Engineer: The target is an antirestriction protein from Gammaproteobacteria: MSTAQTLPEFFTRVPKLQRAQTMHQYWGDRCVNLEMFVFSFMNTFNDAYNGGYWDLNITPNDALYISLSTDEPVRLVSPLNYADETMSTDAAGLVLTIYASSYGMNKFPEDAQILETYDKLMEVVGDHPEASKIYRLLD

The starting nanobody, numbered sequentially along its chain, is: DVQLVESGGGVVQPGGSLRLSCVASGYSVSRLVMGWYRQAPGKEREKVAHILPYDFVLYADSAKGRFTISRDESKNTVYLQMNSLRPEDTAAYYCRAYNLKTRKDYWGQGTLVTVSS

In silico complex, binder last:
Amino acid sequence: MSTAQTLPEFFTRVPKLQRAQTMHQYWGDRCVNLEMFVFSFMNTFNDAYNGGYWDLNITPNDALYISLSTDEPVRLVSPLNYADETMSTDAAGLVLTIYASSYGMNKFPEDAQILETYDKLMEVVGDHPEASKIYRLLD
Amino acid sequence: DVQLVESGGGVVQPGGSLRLSCVASGYSVSRLVMGWYRQAPGKEREKVAHILPYDFVLYADSAKGRFTISRDESKNTVYLQMNSLRPEDTAAYYCRAYNLKTRKDYWGQGTLVTVSS
């Protein structure tokens, strides 16, 4: 029997039965667009990516990001700033969702919900255990 | 290998506009990460704008609202439309292509933009 409590995780995992409702609640009418943007950034940053299931995660400040459902480390290589980092899938998902939200703000500039998502995700990066790697990929 | 030829730089007054062009050969611009960078005298080269293979565009804060990056596949060319130019935009502007498969960078020769009265 374990006697240790793990520290609270950076995120709360959304149950599978609540996925569609949660994605629409947090990302709004553009939720399908944002999801596709995340996948497109994954294709750009990871040359080994071949699809897969993505988990939904809620940050402590109530924002949604998604991450590839895997226990394997994820390597992201940014063509934008040459960062090359291997990280947890959770950290990678945060990076990719931030890039997707940033692009979403450019694509849909009047959508306040996308801006709110971007701002909230950026606000909590510093609390993530892998913050240094995340910041290098975002720079 | 990819070769990049820039043009469109020049001298303009504050508030003016310029359009930079970058003609690529050796590979399709639609398959590359294309970008514009600039370097002012005595400063480090900085990102200005990128256009990714799926037409995702990203701008540096200094460029948002004033500059537009675009791509014309039929001419294998990438543009930077610069409006509302300011003296601090004075720099050499460089076109960059990045091949995601080979992870190689390619740079143009640069074109000088001078914004002064």

All structures here are modeled, so every effect on binding is a prediction rather than a measurement.

What does L58V/R96L do to the nanobody?

Analyst: It ranks worse than the start, which remains the working design. Leu58 in CDR2 rests against the target's Phe41, Leu80 and Tyr99, while Arg96 in CDR3 hydrogen-bonds to the target's Tyr82 and Pro79 backbone. Valine has less reach and leucine cannot make those side-chain bonds, but the variant has no reliable placement, so either could be responsible.

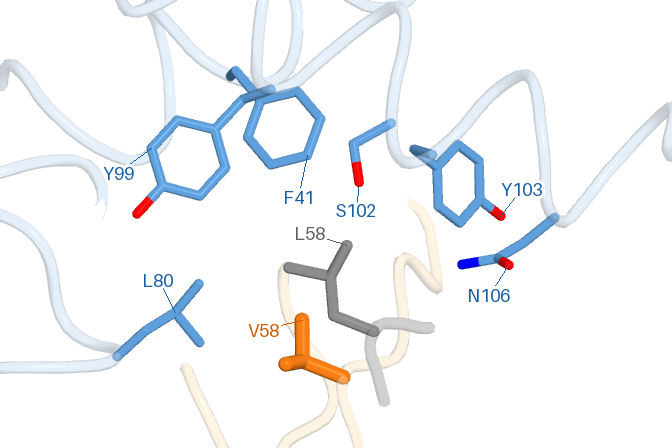
L58V near the target's Phe41, Leu80 and Tyr99, with the old side chain gray, the new one orange and target residues blue. These views use one predicted model apiece and draw its polar contacts as dashes; only those that persist from model to model count as bonds in the text.

Engineer: What about V57Q/Y59S in CDR2?

Analyst: This pair underperforms in silico. Originally, the Val57 backbone hydrogen-bonds to the target's Asn106, which Tyr59 only grazes. The new binding geometry is uncertain, and those contacts do not explain the decline.

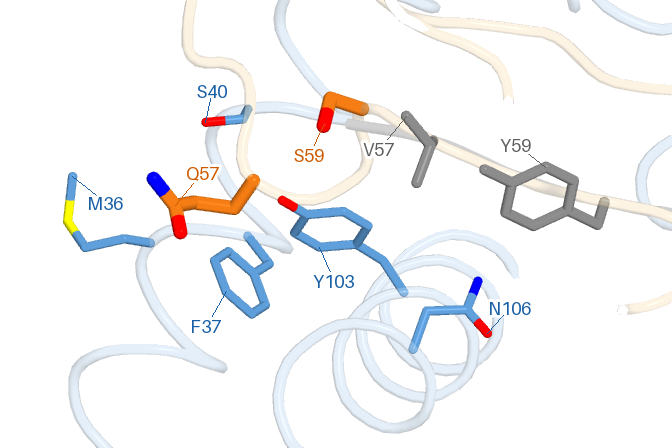
V57Q/Y59S overlaid on the working design's pose, near the target's Tyr103 and Asn106.

Engineer: And F56Y/D105Y?

Analyst: It is predicted to weaken binding. Phe56 in CDR2 lies against the target's Phe37, Ser40, Phe41 and Tyr103, and Asp105 in CDR3 hydrogen-bonds to its Tyr82. An added hydroxyl may suit that aromatic patch poorly, or a ring may crowd Tyr82. Without a dependable pose, both are guesses.

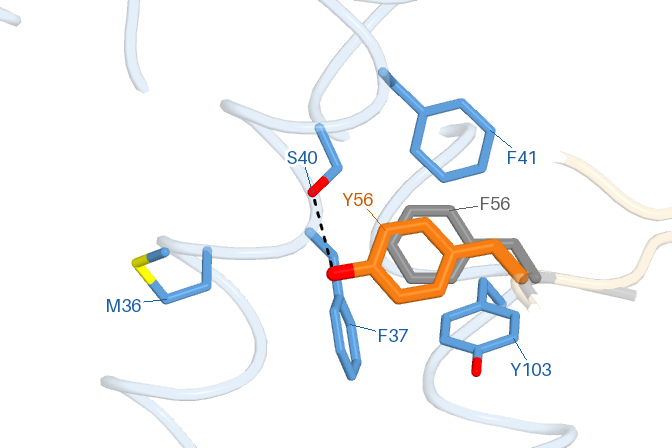
F56Y beside the target's Phe37, Ser40, Phe41 and Tyr103.

Engineer: How does V57L/R103I fare?

Analyst: It ranks worse, with no clear docking position. The binder's Arg103, in CDR3, forms a salt bridge with the target's Asp47 but also sits near its like-charged Arg75. Isoleucine removes both attraction and repulsion, and its effect cannot be separated from Leu57's.

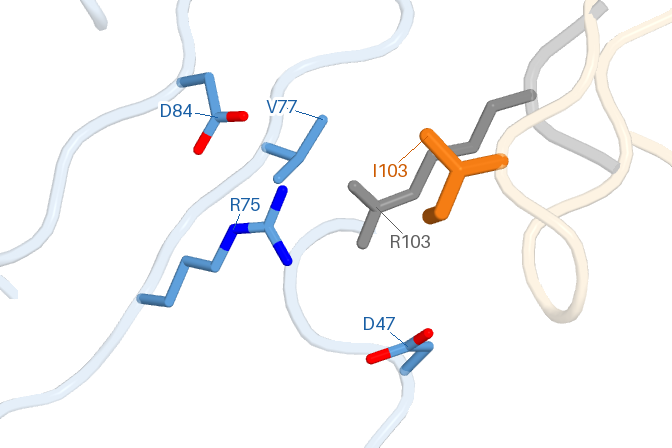
R103I near the target's Asp47 and Arg75.

Engineer: What happens with V33T/Y59E?

Analyst: The variant is predicted to bind worse. Val33 in CDR1 sits against the target's Pro79, a nonpolar ring that offers threonine's hydroxyl no partner. Glu59 also replaces an aromatic ring with a charge. Either might hurt, though the modeled complex is too uncertain to tell.

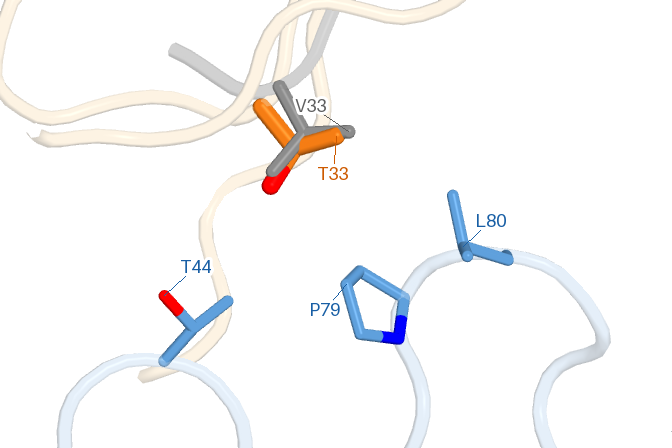
V33T beside the target's Pro79 and Leu80.

Engineer: And H50L/F56Q?

Analyst: That combination underperforms in silico. His50 in CDR2 leans on the target's Leu80, where leucine seems chemically reasonable, while glutamine brings a polar amide to the aromatic patch around Phe56. No trustworthy pose shows how either settles.

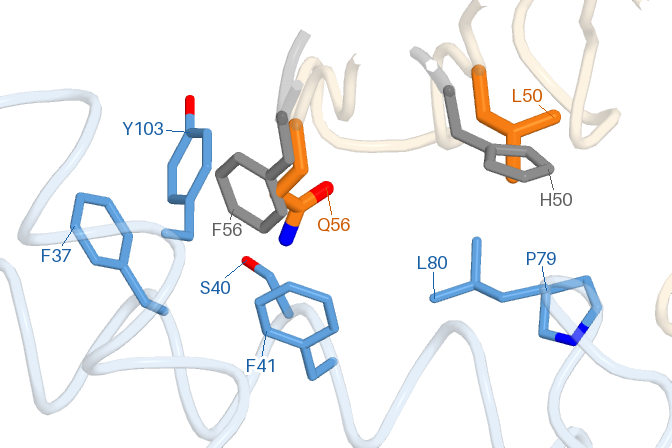
H50L/F56Q near the target's Phe37, Phe41, Leu80 and Tyr103.

Engineer: What does F56S/L58M give?

Analyst: It ranks worse, so the start is still the working design. Both original side chains touch the target's Phe41. Small, polar serine and flexible methionine may cover it less well, although this variant's placement is unresolved.

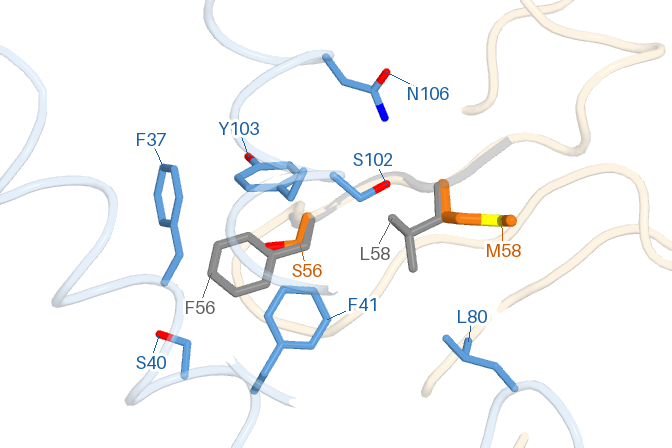
F56S/L58M overlaid on the working design's pose, near the target's Phe41, Leu80 and Tyr103.

Engineer: What about Y54E/V57T in CDR2?

Analyst: It is predicted to strengthen binding and becomes the working design. Tyr54 only brushes the target's Ser40 and Asn43, whereas Glu54 hydrogen-bonds to Ser40. Thr57 loses the backbone bond to the target's Asn106, keeping faint contact with it and Tyr103. A carboxylate plausibly suits this polar stretch of helix, but neither replacement is isolated.

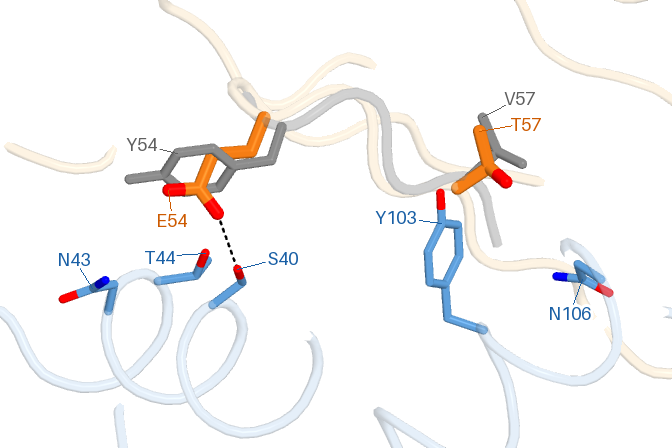
Y54E/V57T near the target's Ser40, Asn43, Tyr103 and Asn106.

Engineer: And F56P/L100T on top of that?

Analyst: This outperforms the working design in silico and is carried forward. Pro56 gives up the target's Phe37 but retains Ser40, Phe41 and Tyr103. In CDR3, Leu100 presses against the target's Thr44 and Pro79, while Thr100 only skims them and Asp47.

Elsewhere, the binder's Glu54 now nestles against Ser40 and gains a hydrogen bond to Asn43, while its framework Tyr37 loses one to the target's Leu80 backbone. Compact, rigid proline may help the loop settle, though the credit belongs to the pair.

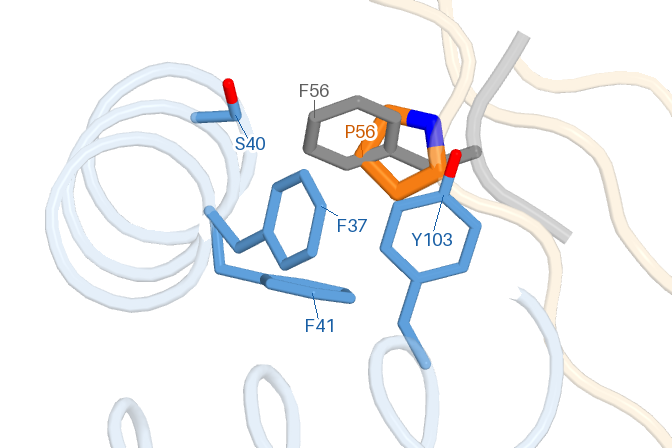
F56P beside the target's Phe37, Ser40, Phe41 and Tyr103.

Engineer: What does Y59R do alone?

Analyst: It ranks far worse and is dropped. In the working design, Tyr59 now lies against the target's Asn106. A flexible, charged arginine may be a poor substitute for that flat ring, but no credible pose emerges to explain so large a fall.

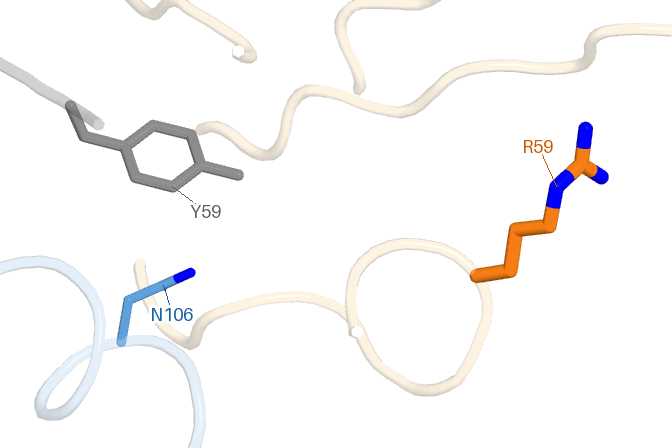
Y59R overlaid on the working design's pose, beside the target's Asn106.

Engineer: How about L52M/D105M?

Analyst: Binding is predicted to weaken, so neither is kept. Leu52 in CDR2 contacts the target's Phe41 and Thr44, whereas Met52 trades Thr44 for Leu80. Met105 still touches the target's Tyr82 but lacks aspartate's hydrogen bond, suggesting that nonpolar contact alone may be insufficient there. The shift at 52 could matter too.

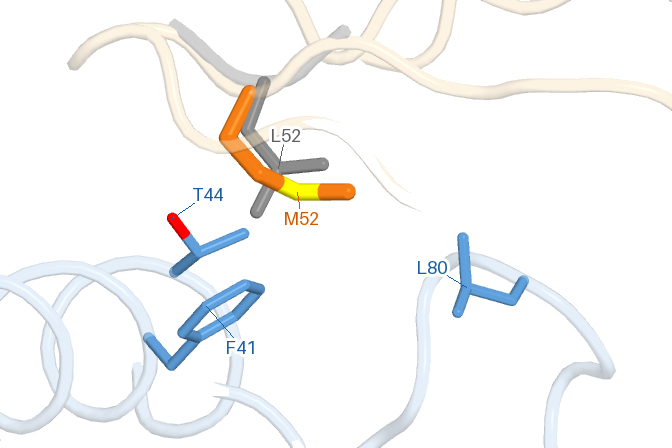
L52M among the target's Phe41, Thr44 and Leu80.

Engineer: And L58F by itself?

Analyst: It underperforms by a wide margin in silico and is set aside. Leu58 fits among the target's Phe41, Leu80 and Tyr99, while the variant cannot be placed with confidence. Since the variants with valine and methionine also rank worse, this spot probably selects for shape as well as hydrophobicity.

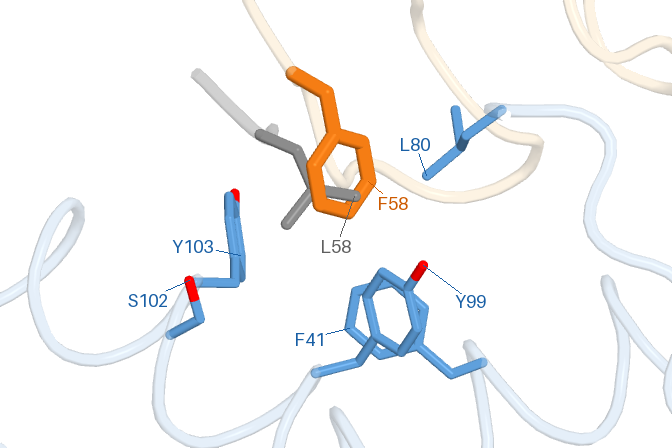
L58F among the target's Phe41, Leu80 and Tyr99.

Engineer: What comes of Y59Q/R96M?

Analyst: It is predicted to bind far worse, leaving the working design unchanged. Glutamine removes the ring beside the target's Asn106, and methionine cannot reproduce Arg96's hydrogen bonds to the Pro79 backbone and Tyr82. Either loss could contribute, but the resulting geometry is unclear.

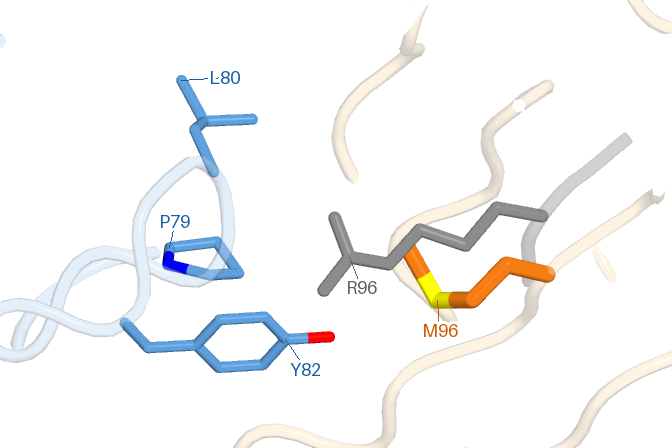
R96M near the target's Pro79, Leu80 and Tyr82.

Engineer: And P53L in CDR2?

Analyst: It ranks better and becomes the working design. Pro53 hardly reaches the target's Thr44, whereas Leu53 rests against it and makes a backbone hydrogen bond to it. Leucine offers a longer nonpolar side chain and the backbone NH that proline lacks, which may explain the gain. The binder's framework Lys47 also picks up a hydrogen bond to the target's Leu80 backbone.

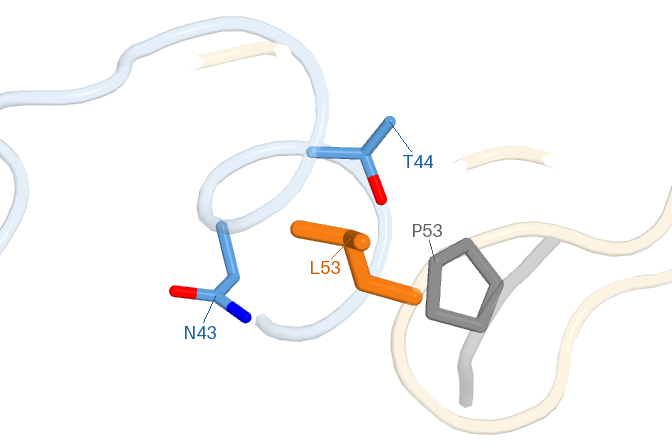
P53L beside the target's Asn43 and Thr44.

Engineer: What about L53S/R96F?

Analyst: It ranks far worse and is discarded. Ser53 loses both the packing and the bond with the target's Thr44, merely grazing Asn43, and the binder's Glu54 loses its bond to Asn43. Phe96 makes only glancing contact with the target's Pro79 and Tyr82, without arginine's hydrogen bonds. Both loops lose contacts, so the blame cannot be divided.

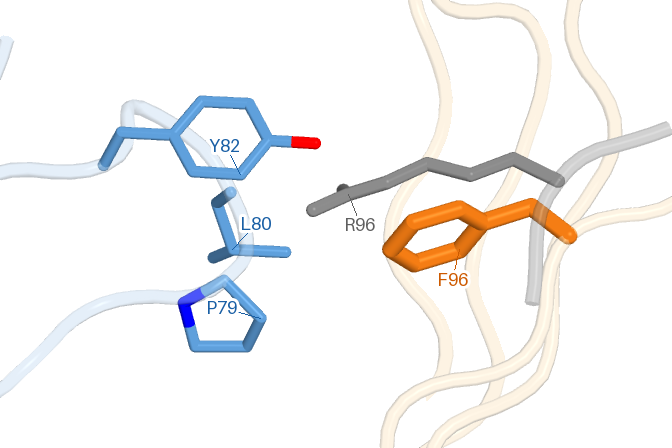
R96F near the target's Pro79, Leu80 and Tyr82.

Engineer: Which design is best overall?

Analyst: The one carrying P53L/Y54E/F56P/V57T/L100T. It ranks far better than the start, and its predicted interface is moderately confident.

Its sequence is: DVQLVESGGGVVQPGGSLRLSCVASGYSVSRLVMGWYRQAPGKEREKVAHILLEDPTLYADSAKGRFTISRDESKNTVYLQMNSLRPEDTAAYYCRAYNTKTRKDYWGQGTLVTVSS

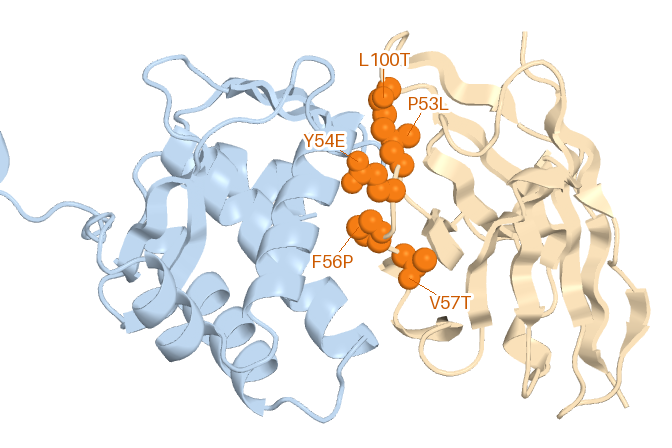
The final complex, with the target pale blue, the binder pale orange and side chains that differ from the start as orange spheres.

Engineer: What does this target want from a binder?

Analyst: The predictions favor nonpolar CDR2 side chains of the right shape against the target's helices: Leu52 on Phe41 and Thr44, Leu53 on Thr44, Pro56 on Phe41 and Tyr103, and Leu58 between Phe41 and the loop residue Leu80. Beside them, Glu54 supplies a hydrogen-bond acceptor for Ser40 and Asn43.

Around the target's Pro79, Leu80 and Tyr82, they favor packing from the binder's Val33, His50 and Tyr98, with hydrogen bonds from Lys47, Arg96 and Asp105.

The clearest things to avoid are phenylalanine at binder position 58 and arginine at 59, where tyrosine is best left in place. Nonpolar replacements at 96 or 105 and serine at 53 also look unfavorable, though that evidence comes only from paired changes.